# Mutating a helical minibinder against a YceI-like protein

The target was a lipid/polyisoprenoid-binding YceI-like domain-containing protein from Bacteroidota: MQKKLFFLVLLLASATVFGQSKFIAKNAYISFYSSTPMEDILGESNEAVTILNAETGEIGFQALMTTFHFKRALMEEHFNENYMESTKFPKAKFNGKIDGFNKDMLKAPLANIKITGLLNVHGVEKSITVNGMLGLESGKLVATSKFKVTPEDYGITIPSLVRDKIGKEMEITVKAIYLPFGN

The starting design was a 64-residue minibinder: MKYTEEQIRELFDEAYEVAKESGASEKIFLGVIAIAYAYDKGSEELDEKIDEFKEFLKEIRRNR

The two are predicted to dock like this:
């Protein structure tokens, strides 16, 4: 009698430990980088938001275009007005899933993953698969990714006279430190 | 139109060289971009923008 009751209590306690439903990062890092013959272009934001579903491995990510910072105000103006058209397209969004997701990844050391989903940039949505890392680093759940996008695939215009001088790809870097959410 | 496409591309090559030699690389880059957008749009202000940019490059070189 007493051993069976004690075993039942341990099983219930174990279930509550594994019941964590979601993780959030409210100040996730995202950057855009391109090298040109004249000037390196780097825009950075620490105001991106990402949610991880701990049951399914689904990831939502959002960044407001107006939160990106550059060294100089003229470059920020160019980015928002000419490149991204941020008044018309105020957000970049990604909704995807970690390939082969397993809950044990959330308790394991940082390791390589792939994430497949829909990236919406400049009002254009495309299916992508990106490489990243997920796991514990110094006791914190961390996700990172670095991948390239071709701005013209998303309807972003590069002027004809400089297309041969400007890199056709932008390197995207994402870093998130997740906290428990919705438990 | 006062300038041919070839003349504008030659101006951009000069701009690239000036950018390598100066601390004004961002301003030079944005000037090049503004001209390139004006060219694609067929802007009536294109010739004036080019004239102003040429004077800007000369000023940078004199200060080196």
């Amino acid at each position: 009698m007493q051993k069976k009751l004690f075993f039942l209590v341990l099983l219930l306690a174990s279930a509550t430990v594994f019941g964590q439903s979601k993780f959030i990062a409210k100040n996730a890092y995202i950057s855009f980088y391109s090298s040109t013959p004249m000037e390196d272009i780097l825009g950075e934001s620490n105001e991106a938001v990402t949610i991880l579903n701990a049951e399914t491995g689904e990831i939502g990510f959002q960044a407001l275009m107006t939160t990106f910072h550059f060294k100089r105000a003229l470059m920020e103006e160019h980015f928002n007005e000419n490149y991204m058209e941020s008044t018309k397209f105020p957000k970049a969004k990604f909704n995807g899933k970690i390939d082969g997701f397993n809950k044990d990844m959330l308790k394991a050391p940082l390791a390589n993953i792939k994430i497949t989903g829909l990236l919406n940039v400049h009002g254009v949505e495309k299916s992508i698969t990106v490489n990243g890392m997920l796991g514990l680093e110094s006791g914190k759940l961390v996700a990172t990714s670095k991948f390239k996008v071709t701005p013209e695939d998303y309807g972003i215009t590069i002027p004809s006279l400089v297309r041969d001088k400007i890199g056709k790809e932008m390197e995207i870097t994402v870093k998130a430190i997740y906290l428990p959410f919705g438990n | 139109m006062k300038y041919t496409e070839e003349q504008i591309r030659e101006l951009f090559d000069e701009a690239y060289e000036v950018a390598k030699e100066s601390g004004a690389s961002e301003k030079i880059f944005l000037g090049v971009i503004a001209i390139a957008y004006a060219y694609d749009k067929g802007s009536e202000e294109l010739d004036e923008k080019i004239d102003e940019f040429k004077e800007f490059l000369k000023e940078i070189r004199r200060n080196r």

The target site included a loop bearing Met38 and Glu39, a stretch from Arg72 to Asn82, and a largely hydrophobic loop around Pro159 to Val162. Binder helix 2 ran across all three, while helix 1 leaned on target Leu161, Val162 and Met38.

Every structure and binding call here was computed, and none was measured. Each variant was made from, and compared with, the incumbent, the best design up to that point.

## Ile28→Val

Ile28→Val was evaluated, and its predicted effect was negligible. Both side chains only grazed target Met38 from helix 2, so the missing methyl group probably mattered little. The starting design remained the incumbent.

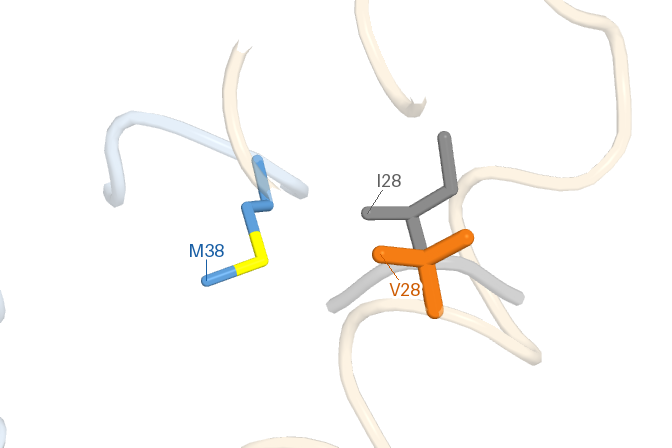
Ile28→Val beside target Met38, with the old side chain gray, the new orange and target residues blue. In every panel, a dashed line is a polar contact in that particular model; the text counts only contacts that most of the models share.

## Ala15→Asp and Ile28→Ser

With Ala15→Asp and Ile28→Ser, the target was predicted to find a far looser partner. Both original residues had brushed target Met38, and the variant could not be placed reliably. Polar groups may have disturbed a nonpolar patch or the binder's own fold, but neither mutation was isolated. Both were dropped.

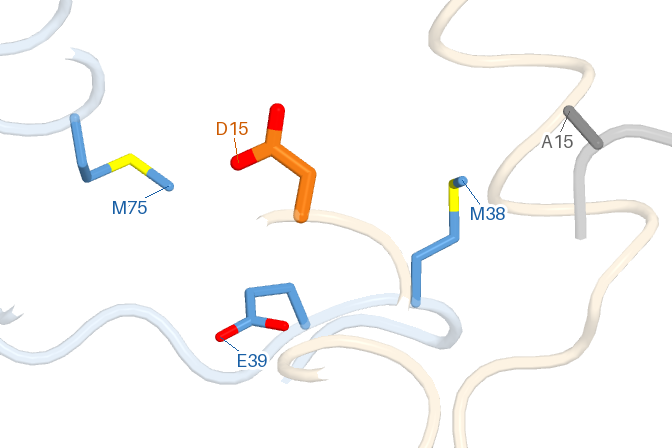
Ala15→Asp laid onto the earlier pose, near target Met38, Glu39 and Met75.

## Ala15→Ile and Ala19→Ser

The computed call for Ala15→Ile with Ala19→Ser was a loss. Both helix 1 positions stayed in marginal contact with target Met38, so the contacts did not explain it. The pair was discarded.

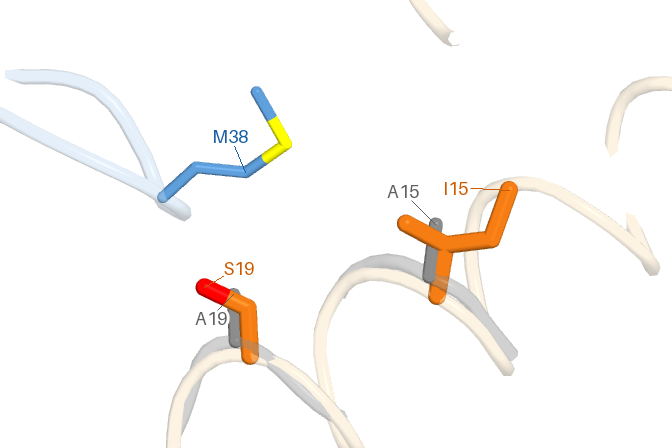
Ala15→Ile and Ala19→Ser near target Met38.

## Tyr16→Asp and Ala36→Ile

Tyr16→Asp with Ala36→Ile was predicted to be severely detrimental, and no trustworthy complex emerged. Tyr16 had covered target Met38, while Ala36 had nestled against target Pro159 and Val162. A charge beside methionine, crowding at the loop, or both could have been responsible. Neither was kept.

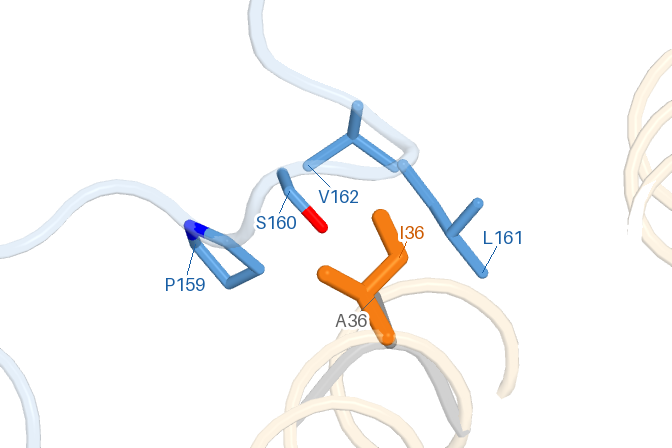
Ala36→Ile laid onto the earlier pose, near target Pro159, Ser160, Leu161 and Val162.

## Asp13→Ser and Tyr16→Leu

Given Asp13→Ser and Tyr16→Leu, the target's modelled partner was essentially unchanged. Ser13 gave up a faint contact with target Lys165, while Leu16 held target Met38 and reached Pro37. Nonpolar surface, aromatic or not, seemed sufficient at position 16. The incumbent stood.

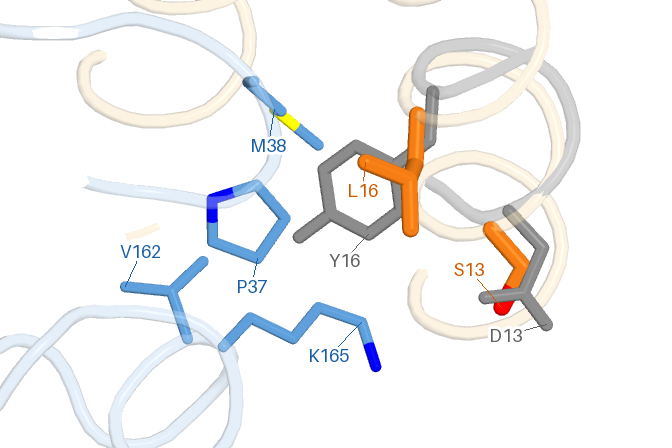
Asp13→Ser and Tyr16→Leu with target Pro37, Met38, Val162 and Lys165.

## Phe12→Leu and Glu26→Phe

The predicted call for Phe12→Leu with Glu26→Phe was no real change. Leu12 kept target Leu161 but lost Val162. Phe26 traded the salt bridge to target Arg72 for broader packing that added Glu39 and Leu74. Elsewhere, binder Ser25 lost its hydrogen bond to target Glu39. Gains and losses may have cancelled, and the variant was set aside.

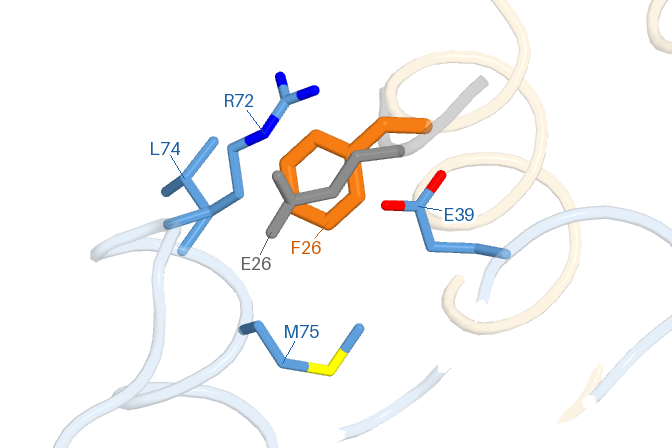
Glu26→Phe among target Glu39, Arg72, Leu74 and Met75.

## Glu26→Tyr and Phe29→Tyr

Glu26→Tyr with Phe29→Tyr proved beneficial in the prediction. Tyr26 replaced the salt bridge with a ring lying against target Glu39, Arg72, Leu74 and Met75. Tyr29 retained target Met38, Glu39, Ile41 and Met75, exchanging Thr36 for Ile166. Tyrosine plausibly suited this mixture of greasy and charged neighbours, though the credit could not be divided. This variant became the incumbent.

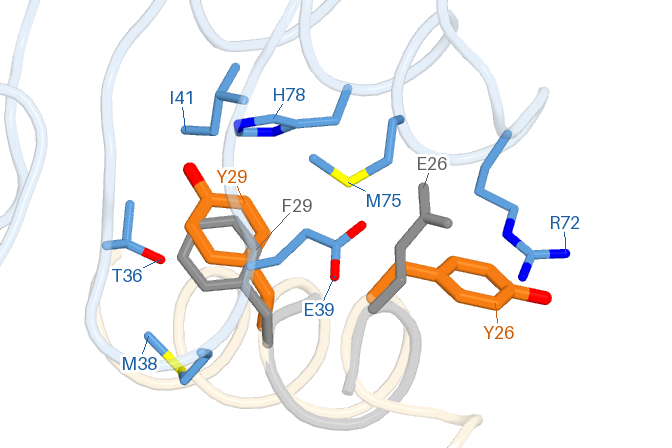
Glu26→Tyr and Phe29→Tyr with target Thr36, Met38, Glu39, Ile41, Arg72, Met75 and His78.

## Tyr16→Asn

With Tyr16→Asn, the target was expected to find a looser partner. Asn16 still met target Pro37 and Met38 but no longer Lys165, which instead formed a salt bridge with binder Asp13. Binder Ile28 also left target Met38. As leucine had been tolerated, a small polar amide probably made a poor cover for this patch. Tyr16 stayed.

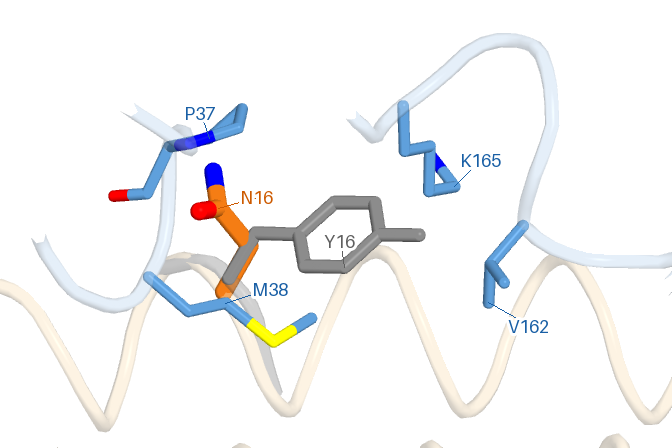
Tyr16→Asn with target Pro37, Met38, Val162 and Lys165.

## Tyr26→Gln

The modelled call for Tyr26→Gln was a loss. Gln26 kept target Glu39, Arg72 and Met75, and its backbone hydrogen-bonded to Glu39, but it lost Leu74. The ring's broad face was apparently worth more than that bond, and Tyr26 was retained.

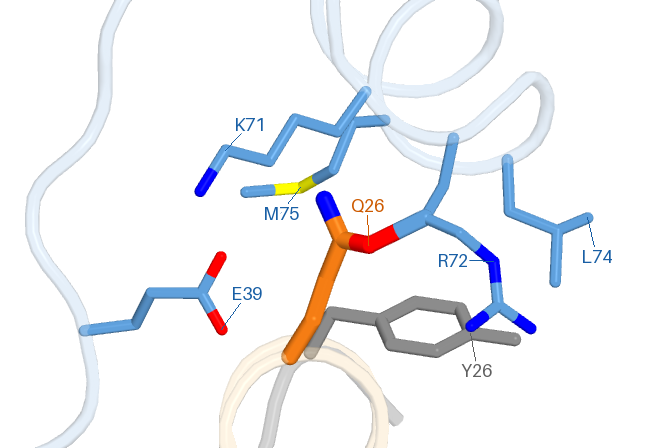
Tyr26→Gln with target Glu39, Lys71, Arg72, Leu74 and Met75.

## Val32→Tyr

Val32→Tyr was computed to be strongly detrimental. Tyr32 kept target Met38 and added Val162, while binder Tyr16 lost target Lys165. The ring may have been too bulky for the space valine occupied, despite the added contact. It was rejected.

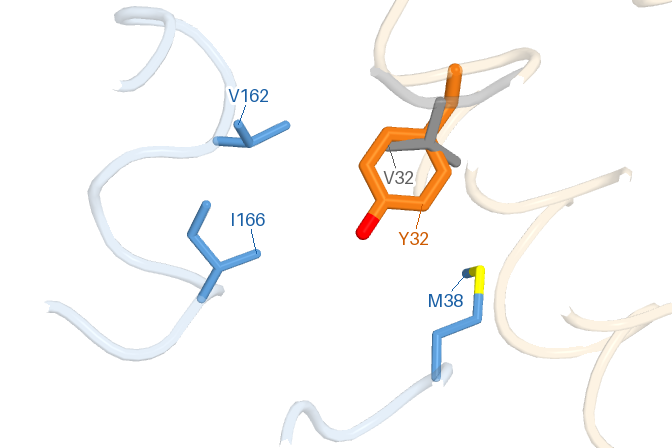
Val32→Tyr among target Met38, Val162 and Ile166.

## Asp40→Asn

Asp40→Asn was predicted to leave the target a much looser partner. Asp40, on helix 2, had hydrogen-bonded to both the backbone and side chain of target Ser160; Asn40 lost both bonds and only rested against Pro159. The shapes are nearly identical, which pointed to the charged carboxylate, with both oxygens accepting hydrogen bonds. New contacts elsewhere did not compensate, and Asp40 stayed.

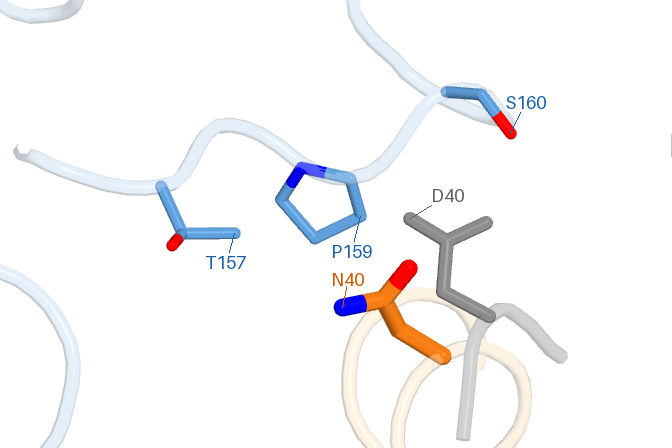
Asp40→Asn near target Thr157, Pro159 and Ser160.

## Glu5→Ala and Ser25→Asp

The predicted call for Glu5→Ala with Ser25→Asp was a loss. Ala5 scarcely reached target Leu161, and binder Arg9 lost its hydrogen bond to that residue's backbone. Asp25 exchanged serine's bond to target Glu39 for a main-chain bond with Met38, perhaps because the carboxylates repelled each other. Either mutation could have contributed, and both were dropped.

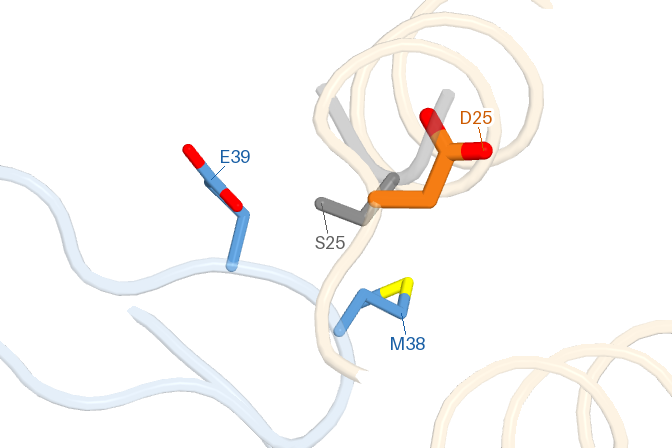
Ser25→Asp beside target Met38 and Glu39.

## Gly23→Asp and Tyr37→Glu

The computed verdict on Gly23→Asp with Tyr37→Glu was favorable. Loop position 23 only skimmed target Arg72, before and after. Glu37 kept target Pro159 but gave up tyrosine's contact with Asn82 and its bond to the Thr157 backbone, while binder Tyr26 gained a backbone bond to target Glu39. Attraction between Asp23 and the arginine was conceivable, but the contacts offered no clear explanation. The variant became the incumbent.

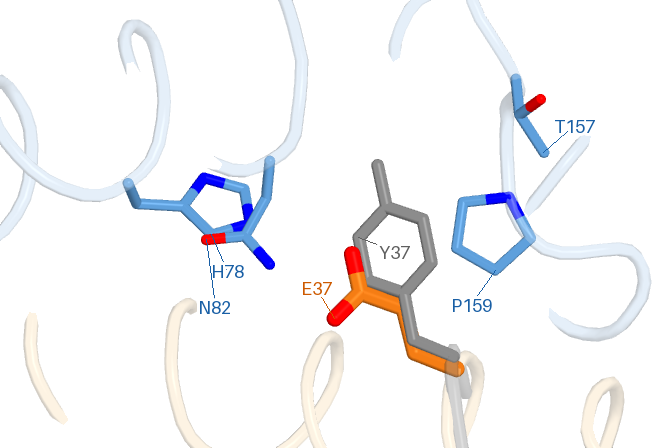
Tyr37→Glu with target His78, Asn82, Thr157 and Pro159.

## Glu48→Lys

With Glu48→Lys, the target was expected to find much the same partner. Neither residue engaged it consistently from helix 3, which probably explained why a charge reversal mattered so little. Binder Tyr26 lost its backbone bond without evident cost. The incumbent was kept.

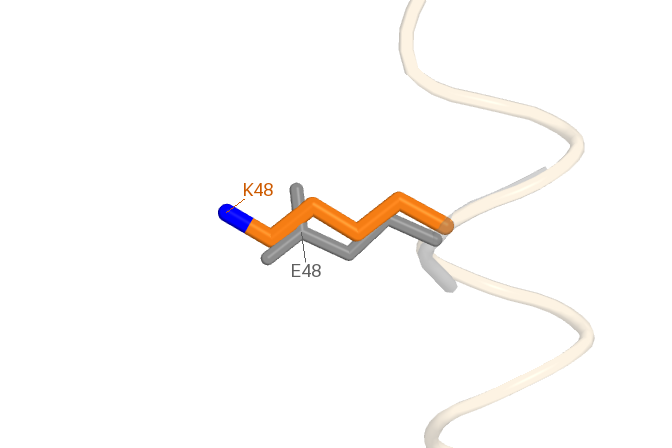
Glu48→Lys, with no target residue close enough to be drawn.

## Tyr26→Glu and Tyr29→Phe

The modelled call for Tyr26→Glu with Tyr29→Phe was a large loss. Glu26 hydrogen-bonded to the backbone of target Leu74 and Met75 but left Glu39, and Phe29 lost target Ile41. Binder Tyr16, Val32 and Glu37 also shed packing contacts. This reversion supported the value of the tyrosines as a pair, and both stayed.

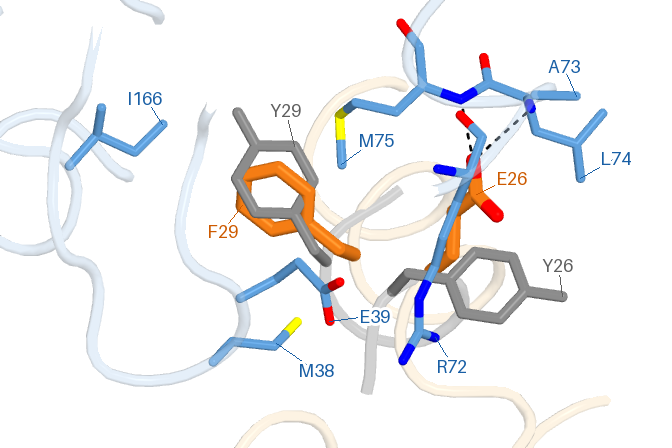
Tyr26→Glu and Tyr29→Phe with target Met38, Glu39, Arg72, Ala73, Leu74, Met75 and Ile166.

## Ser25→Met and Glu37→Gln

Ser25→Met with Glu37→Gln was predicted to be highly detrimental. Met25 lay against target Met38 and Glu39 without serine's hydrogen bond, and Gln37 hardly reached target Pro159. Binder Tyr29 lost target Glu39 and Ile41, suggesting that helix 2 had been unseated, though by which mutation was unclear. Neither was carried forward.

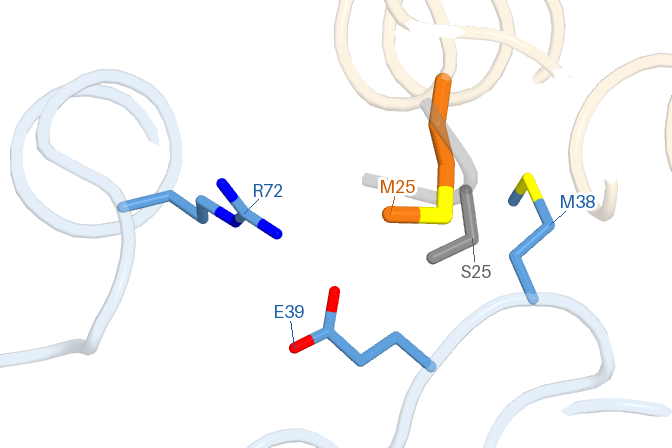
Ser25→Met near target Met38, Glu39 and Arg72.

## Ile33→Met

With Ile33→Met, the target was predicted to find a tighter partner. Ile33 had met target Ile166 alone, whereas Met33 also reached His78 and Pro159. Binder Glu37 left target Pro159 and hydrogen-bonded to His78, and the Tyr26 backbone bond disappeared. The longer, unbranched side chain probably filled the gap between target helix and loop better. This variant became the incumbent.

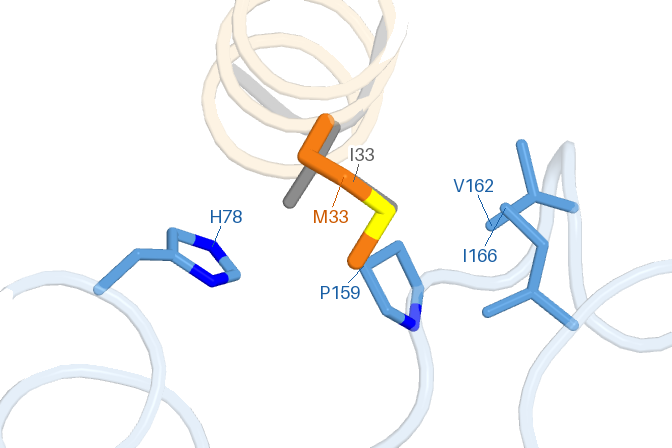
Ile33→Met among target His78, Pro159, Val162 and Ile166.

## The final design

The overall best carried Gly23→Asp, Glu26→Tyr, Phe29→Tyr, Ile33→Met and Tyr37→Glu. It was predicted to bind far better than the start, with a confidently modelled interface.

Its sequence was: MKYTEEQIRELFDEAYEVAKESDASYKIYLGVMAIAEAYDKGSEELDEKIDEFKEFLKEIRRNR

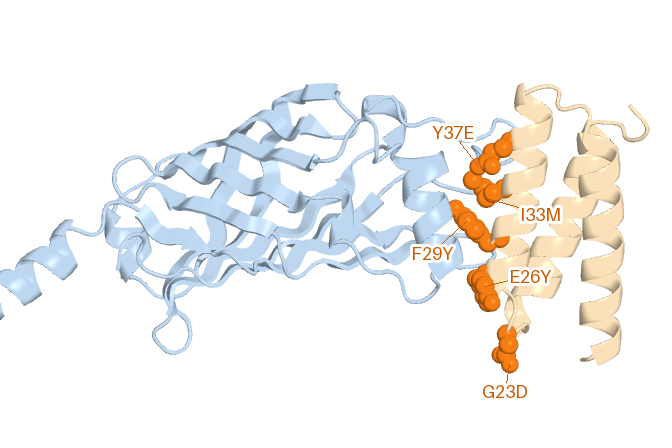
The final complex, with the target pale blue, the binder pale orange and mutated side chains as orange spheres.

## What the target wants

The predictions favored an interface carried by binder helix 2: tyrosines at 26 and 29 around target Glu39 and Met75, compact valine at 32 against Met38, and flexible methionine at 33 between His78, Pro159 and Ile166. Aspartate at 40 appeared to be a key polar anchor on target Ser160. Serine at 25, bonded to target Glu39, and the Asp23 and Glu37 pair were also favored, though never tested singly.

On helix 1, the favored arrangement kept Glu5, Ile8, Arg9 and Phe12 around target Leu161, with a sizeable hydrophobic side chain at 16 over Met38. The predictions argued against small polar residues at 16, glutamine at 26, a bulky ring at 32 and a neutral amide at 40. Less certainly, they also disfavored polar groups at 15, 19 and 28 and extra bulk at 36.